# Nanobody design against an acyl carrier protein

The target is the acyl carrier protein from Pseudoxanthomonas.

Target sequence: MNEKDRILDRLRTMLQERFDADPNQVTEETKLSQLGVDSILMADMMIDIESDLDFTFKTLDLPKNPSVGDVVRLIQESMQPAG

Starting nanobody, numbered sequentially along the chain: QVQLQESGGGLVQTGGSLRLSCKASGRTDDIDLMAWSRQAPGKQREFVASIHLRTDGTYYSGSVKGRFTVSRDNAKETVYLQMNDLKPEDSAVYYCAAIYLSDSDDGWGLQLYWGRGTQVTVSS

Folding the sequences together gives this model.
């Protein structure tokens, strides 16, 4: 399983547990707003993501009306070694 | 920047209790959430509990729900983790985190800071 798929699966699980989202209906194109996730709830979930995927955020910036794919991309970028 | 100092860790027997504290200093008046995570040797860090400092809303991981309670003291800028009915699998370094949020027309911003951790060891 590649890194992106692992991240996406973990996000689906967290979204199901926290927001009762059907993981079979969550794609990279799904908007967090459609799942009832706001910036406060996302921050709560990010602590869990950082712990679960063993990486460290310092600062996280997402676009307005972010999608699940935006979160996956940001996590992947945060896991890359410094250049 | 905020500094976080955890305390209250130690050695305790199975079934015992401990109370952890996390004192925030520096930039503290605009923290939105505080949280606890833990990491045992050779394992991934895992989320434990969080508290929203404006609403006192709390969230717990399934492994600790019903046994652990997160709370706060605004006057002391301190968040607590009360740990009851401790088990050997609760042994870990416990870390405190502080989260700052922004939500603007240009997007969402988040800053996350971790403390140094405090060791909890639960013996059989």
């Amino acid at each position: 399983m590649n890194e992106k798929d692992r991240i996406l699966d973990r996000l689906r699980t967290m979204l199901q547990e926290r927001f009762d989202a059907d993981p079979n209906q969550v794609t990279e194109e799904t908007k967090l707003s459609q799942l009832g996730v706001d910036s406060i709830l996302m921050a709560d979930m990010m602590i869990d993501i950082e712990s679960d995927l063993d990486f460290t955020f310092k600062t996280l910036d997402l676009p307005k009306n972010p999608s699940v794919g935006d979160v996956v991309r940001l996590i992947q970028e945060s896991m890359q070694p410094a250049g | 920047q905020v500094q976080l100092q955890e305390s209250g860790g130690g050695l305790v027997q199975t079934g015992g209790s401990l109370r952890l504290s996390c004192k925030a200093s520096g930039r503290t008046d605009d923290i939105d959430l505080m949280a606890w995570s833990r990491q045992a040797p050779g394992k991934q860090r895992e989320f434990v509990a969080s508290i929203h400092l404006r609403t006192d809303g709390t969230y717990y991981s399934g492994s600790v729900k019903g046994r652990f309670t997160v709370s706060r003291d605004n006057a002391k800028e301190t968040v607590y983790l009360q740990m009851n009915d401790l088990k050997p699998e609760d042994s870990a370094v416990y870390y405190c985190a502080a989260i700052y949020l922004s939500d603007s027309d240009d997007g969402w911003g988040l800053q996350l800071y971790w403390g140094r951790g405090t060791q909890v060891t639960v013996s059989s």

All structures and binding effects described here are computed, and only experiments could confirm them.

## Trial 1

The nanobody mutations A35S + G109N + L110N are expected to reduce affinity. They put polar side chains at position 35 in CDR1 and positions 109 and 110 in CDR3. Neither the starting design nor this variant settles into a reliable pose on the target, so contacts cannot explain the result. The starting design is kept.

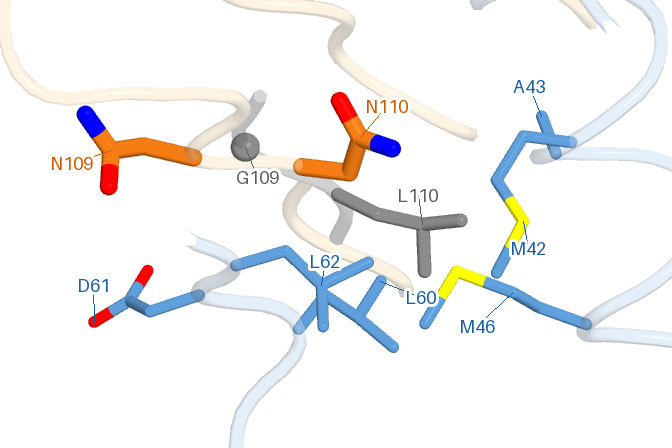
G109N and L110N near target M42, A43, M46 and L60–L62, with old side chains gray, new ones orange and target residues blue. In every panel, a dashed line is a polar contact in that particular model; the discussion ignores those that don't recur across predictions.

## Trial 2

With L101V in CDR3, predicted affinity rises. The model now places the nanobody with confidence, and V101 rests against the target's helical residues S39 and I40. A shorter hydrophobic side chain may let the loop sit closer to this helix, although there is no reliable earlier pose for comparison. V101 is carried forward.

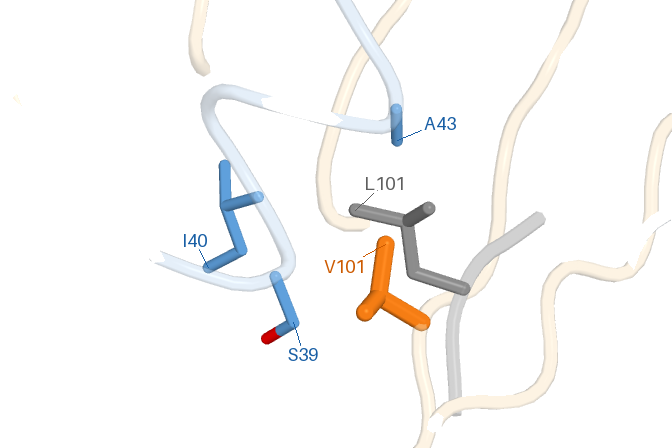
L101V beside target S39, I40 and A43.

## Trial 3

D32N + W108I + L110I is predicted to stabilize the complex greatly. In CDR1, N32 lies against target I40 as the aspartate did, but without a negative charge, which may suit this acidic target.

In CDR3, I108 gives up the tryptophan's packing with target L32, D38 and L62. It still touches S39, M42 and P66 and keeps the backbone hydrogen bond to L62. I110 retains target A43 and trades packing on M46 and L60 for a backbone hydrogen bond to L60.

Isoleucine branches at its β-carbon and favors an extended backbone, so it may help CDR3 pair with the target's strand. This trial cannot apportion the gain, and all three mutations are kept.

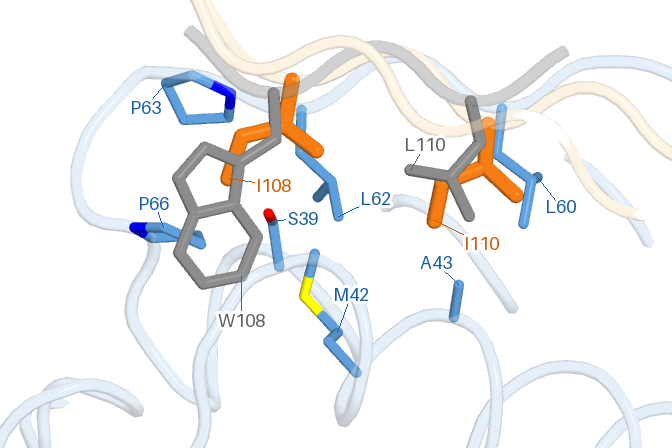
W108I and L110I among target S39, M42, A43, L60, L62 and P66.

## Trial 4

Predicted affinity falls with L33I + D103E + Q111Y. In CDR1, I33 keeps the leucine's contacts with target I40 and D44 but loses A43. In CDR3, E103 preserves the aspartate's packing and hydrogen bond with target S39, while Y111 has no steady partner where glutamine grazed K58 and T59.

Nanobody L112 gains packing on target I47 and L60, evidently without compensating. Any of the three mutations could be responsible, and none is retained.

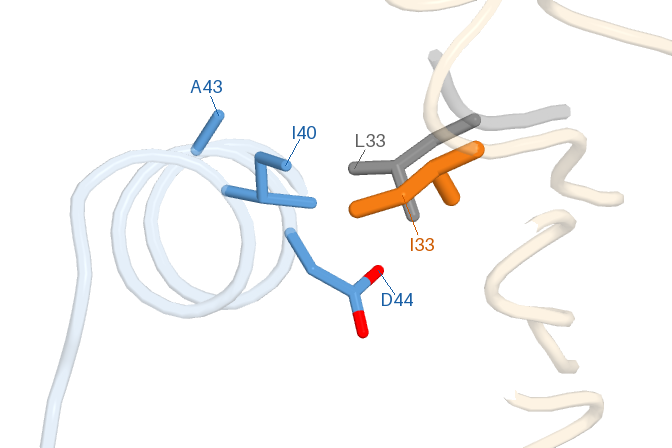
L33I next to target I40, A43 and D44.

## Trial 5

On its own, L33I is predicted to destabilize the complex. Both isomers touch target I40, A43 and D44, so the contacts do not explain the difference. Branching close to the backbone may fit this stretch of helix less comfortably than leucine's longer reach. L33 stays.

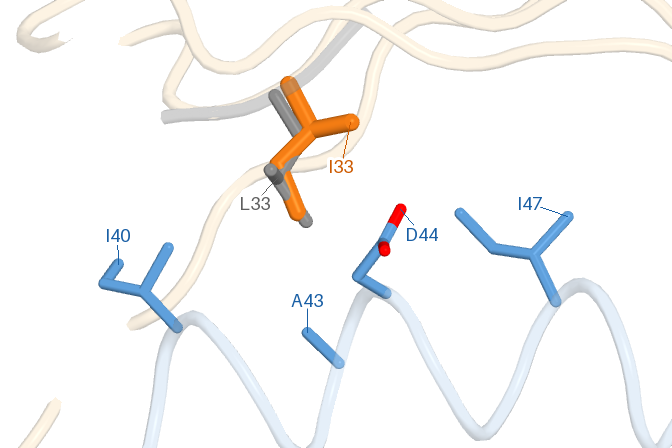
L33I facing target I40, A43, D44 and I47.

## Trial 6

G109T, in CDR3, is expected to enhance affinity. Glycine only brushes target L60 and D61, whereas threonine forms a hydrogen bond with D61. Its hydroxyl is a natural partner for an aspartate, and replacing flexible glycine with a β-branched residue may also steady the loop along the target's strand. T109 joins the best design so far.

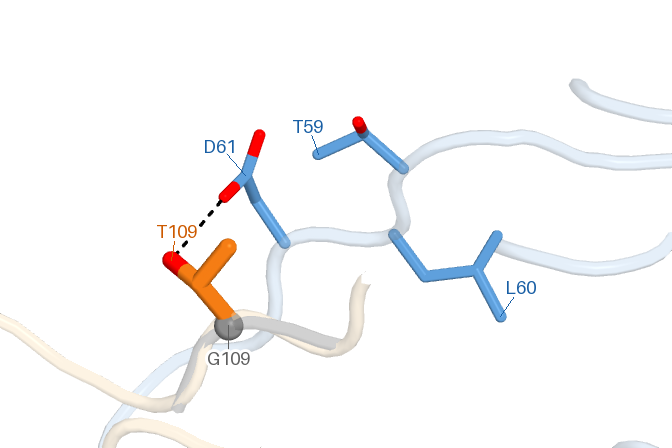
G109T alongside target T59, L60 and D61.

## Trial 7

The variant carrying G107R in CDR3 is predicted to bind more weakly. Glycine makes only glancing contact with target L62, P63 and K64. Arginine adds an equally faint touch on D61, without a salt bridge.

Elsewhere, nanobody Q111 gains packing on target T59, but nanobody D103 stops packing on target S39, and framework Q44 loses its hydrogen bond to the backbone of target S51. The long side chain seems to disturb the pose while gaining no firm partner. G107 remains in place.

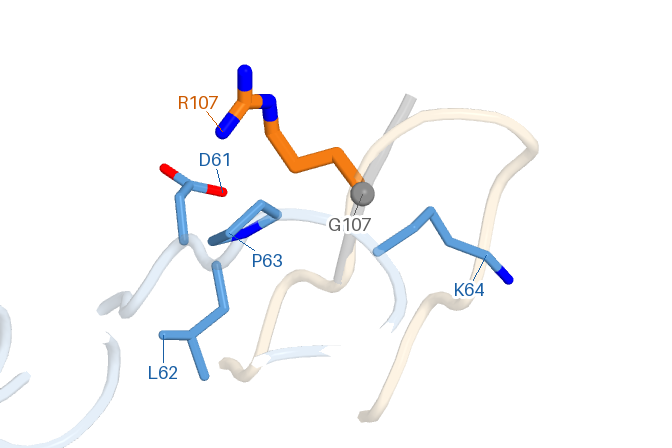
G107R near target D61, L62, P63 and K64.

## Trial 8

Y59E, in CDR2, is expected to reduce affinity. The tyrosine lies against target R18. Glutamate might seem a good match for that arginine, but it instead sits against target D44, bringing like charges together. Nanobody D103 gains a salt bridge to target K64, while framework Q44 loses its bond to target S51.

Repulsion and the loss of aromatic packing are plausible causes, and Y59 is retained.

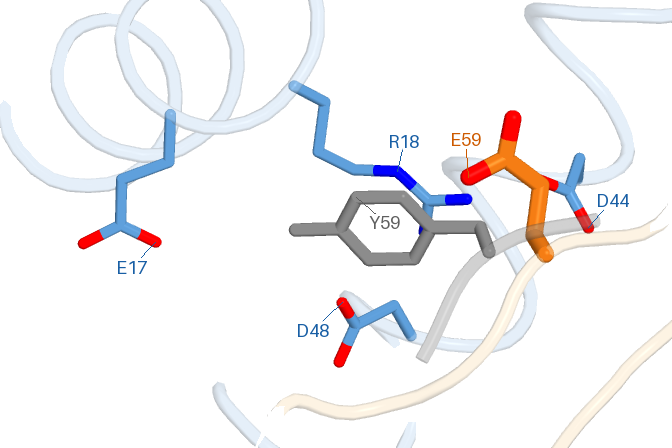
Y59E among target E17, R18, D44 and D48.

## Trial 9

The reversion I110L is predicted to destabilize the complex. Leucine keeps the contact with target A43 and the backbone bond to L60, and adds packing on M42, M46 and L60. However, nanobody L33 loses target I40, and framework F47 loses its backbone hydrogen bond to target S51.

Richer packing at one position may therefore come at the expense of the fit elsewhere. This isolated change supports isoleucine at 110, which stays.

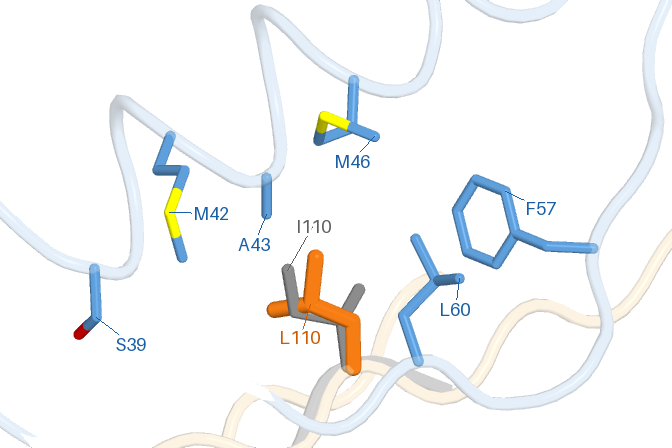
I110L near target M42, A43, M46 and L60.

## Trial 10

Predicted affinity falls sharply with L33V + S50V + D103G, and the model no longer finds a dependable pose. Beforehand, nanobody L33 packs against target I40, A43 and D44, S50 in CDR2 hydrogen-bonds to target D44, and D103 hydrogen-bonds to target S39.

The mutations shorten the first side chain and remove the polar groups of the other two. Weakening several anchors at once could explain the collapse, though their separate roles are unresolved. The set is discarded.

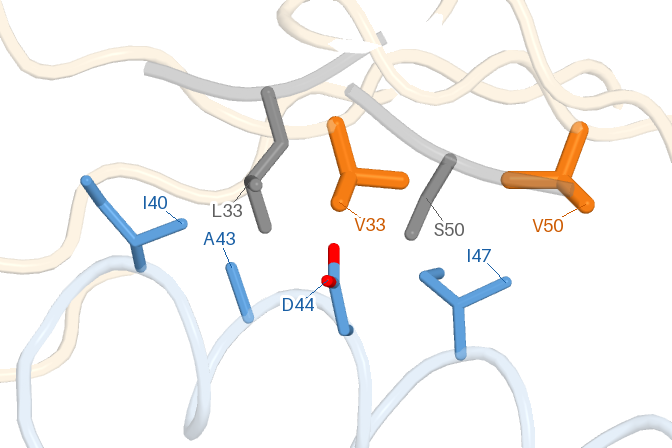
L33V and S50V with target I40, A43, D44 and I47.

## Trial 11

The design with Y59F + I99M + D105K is predicted to bind much more weakly. F59 still lies against target R18. In CDR3, M99 keeps isoleucine's contact with target I47 and adds A43, while K105 loses the aspartate's faint contact with target K64, perhaps through repulsion.

Nanobody D103 gains a salt bridge to target K64, and I110 gains packing on target L60. Against that, nanobody L33 loses target A43, and L112 loses both its packing on target F57 and its backbone bond to K58. This loosening of the strand pairing may matter, but it cannot be traced to one mutation. None is kept.

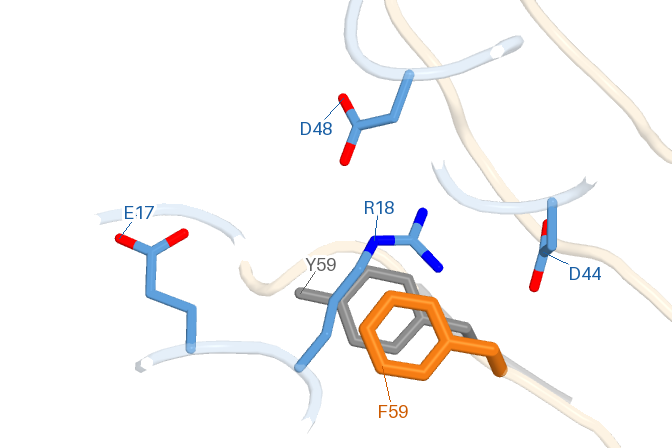
Y59F near target E17, R18, D44 and D48.

## Trial 12

S50N + S104L + D105T is expected to reduce affinity greatly. N50 keeps the serine's hydrogen bond to target D44. In CDR3, L104 only skims target K64, as serine did, and T105 loses the aspartate's slight contact with that lysine. Framework Q44 also loses its bond to target S51.

These modest contact changes do not account for so large a drop. The best design so far is unchanged.

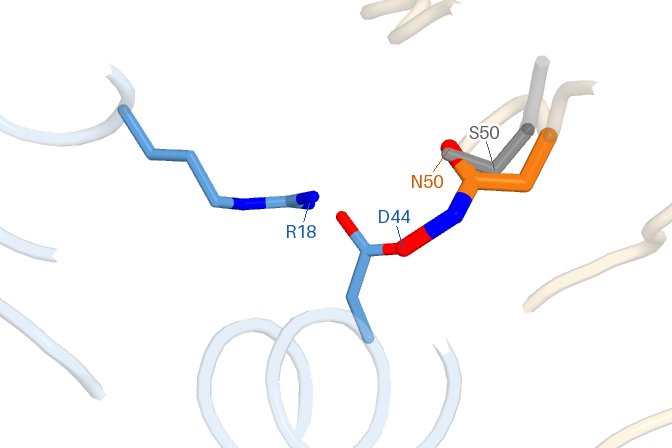
S50N beside target R18 and D44.

## Trial 13

With H52I + G107R + L112Q, predicted affinity rises. In CDR2, I52 takes over the histidine's contact with target I40, pairing two aliphatic side chains. R107 again only grazes target D61 through K64.

In CDR3, Q112 preserves the leucine's packing on target F57 and backbone bond to K58. Its amide adds hydrogen bonds to target E50 and the backbone of F57. Nanobody L33 loses target I40 but, together with A35, gains target I47, and framework Q44 gains a bond to the backbone of target D52.

The new polar bonds are an appealing explanation, though no variant isolates Q112. All three mutations are carried forward, including G107R, which was unfavorable alone and may simply be tolerated here.

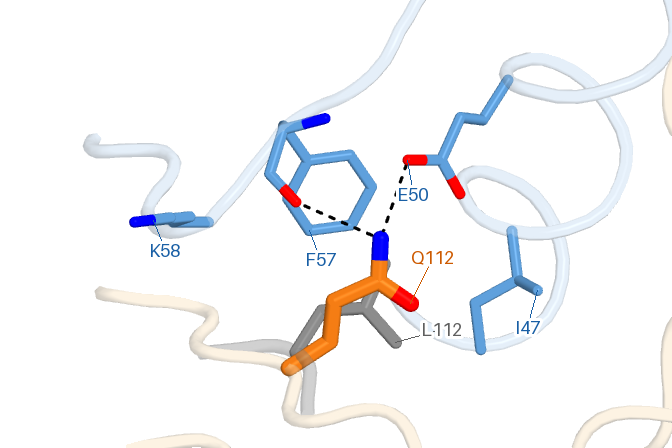
L112Q among target I47, E50, F57 and K58.

## Trial 14

I108L is predicted to destabilize the complex. Leucine keeps all of isoleucine's contacts, with target S39, M42, P66 and the L62 backbone, and adds packing on L62. Nanobody D106 even gains a backbone hydrogen bond to target K64.

The contacts thus offer no explanation. As at position 110, β-branching may better support the extended loop, and I108 is retained.

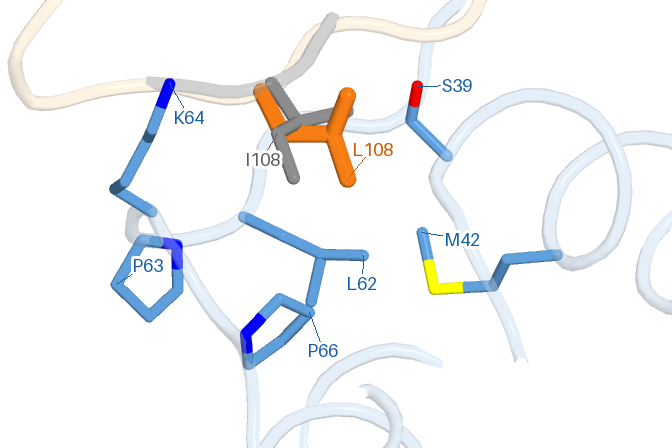
I108L among target S39, M42, L62 and P66.

## Trial 15

A steep fall in predicted affinity follows S104T + Q111Y + Q112D, all in CDR3. T104 loses the serine's backbone hydrogen bond to target K64, and Y111 gives up packing on target T59. D112 touches target I47 but loses the glutamine's bonds to E50, F57 and K58, and places a negative charge near E50.

Nanobody I110 and W114 gain packing on target L60 and I47, respectively, while the contacts that L33, A35 and Q44 gained in trial 13 disappear. Repulsion and broken strand pairing are likely contributors, although the mutations are not separated. The set is dropped.

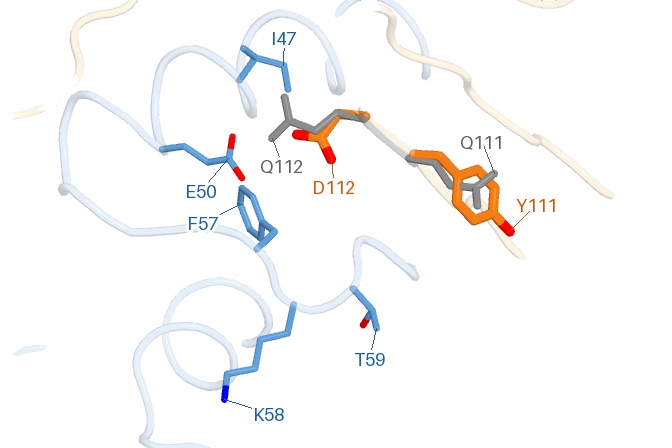
Q111Y and Q112D near target I47, E50, F57, K58 and T59.

## Trial 16

With I110F, the nanobody is predicted to bind more weakly. Isoleucine here packs against target A43 and F57. Phenylalanine keeps A43 and the backbone bond to L60, loses F57, and spreads across M42, M46, L60 and L62.

Meanwhile, nanobody I108 loses target M42, and framework R45 loses its packing and salt bridge with target E50. Like leucine, the ring seems to reach further into this hydrophobic patch while unsettling other contacts. I110 stays.

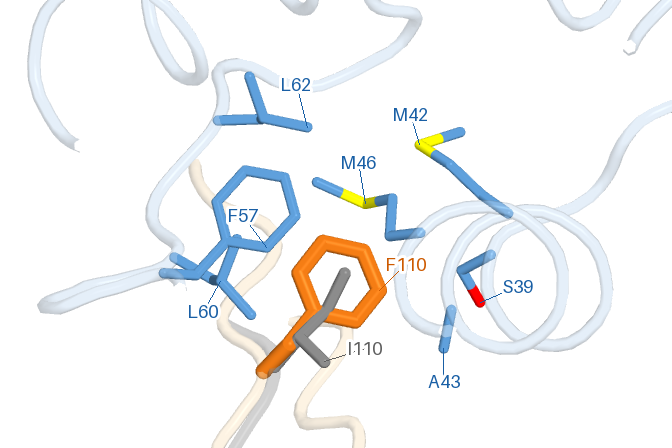
I110F among target M42, A43, M46, F57, L60 and L62.

## What this target wants from a binder

The best design overall comes from trial 13 and carries D32N + H52I + L101V + G107R + W108I + G109T + I110 in place of L110 + L112Q. It has a confidently modelled interface and is predicted to bind far more tightly than the start.

Final sequence: QVQLQESGGGLVQTGGSLRLSCKASGRTDDINLMAWSRQAPGKQREFVASIILRTDGTYYSGSVKGRFTVSRDNAKETVYLQMNDLKPEDSAVYYCAAIYVSDSDDRITIQQYWGRGTQVTVSS

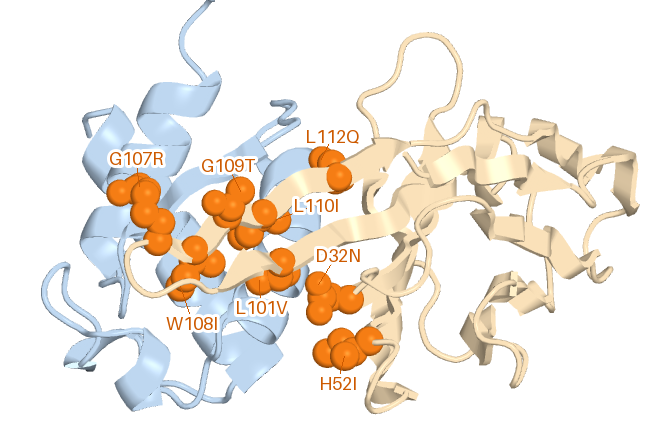
The final complex, with the target pale blue, the nanobody pale orange and side chains that differ from the start as orange spheres.

The predictions favor a CDR3 that runs along the target's strand, with nanobody positions 108, 110 and 112 making backbone bonds to target L62, L60 and K58. Isoleucine is preferred at 108 and 110, and threonine at 109 supplies a hydroxyl for target D61. A neutral amide at 112 fits beside target E50, though it was tested only in combination.

Against the target's S39–I47 helical face, the favored design presents aliphatic side chains: L33, A35, I52, I99 and V101. Polar contacts surround them, with nanobody S50 bonding to target D44 and D103 to target S39 and K64. Nanobody Y59 covers target R18, while framework Q44, R45 and F47 hold the target's E50–F55 region.

The predictions argue against negative charges facing target D44 or E50, against β-branching at nanobody position 33, and against stripping several anchors at once. They also disfavor leucine at 108 and leucine or phenylalanine at 110, where touching more of the target does not improve predicted affinity.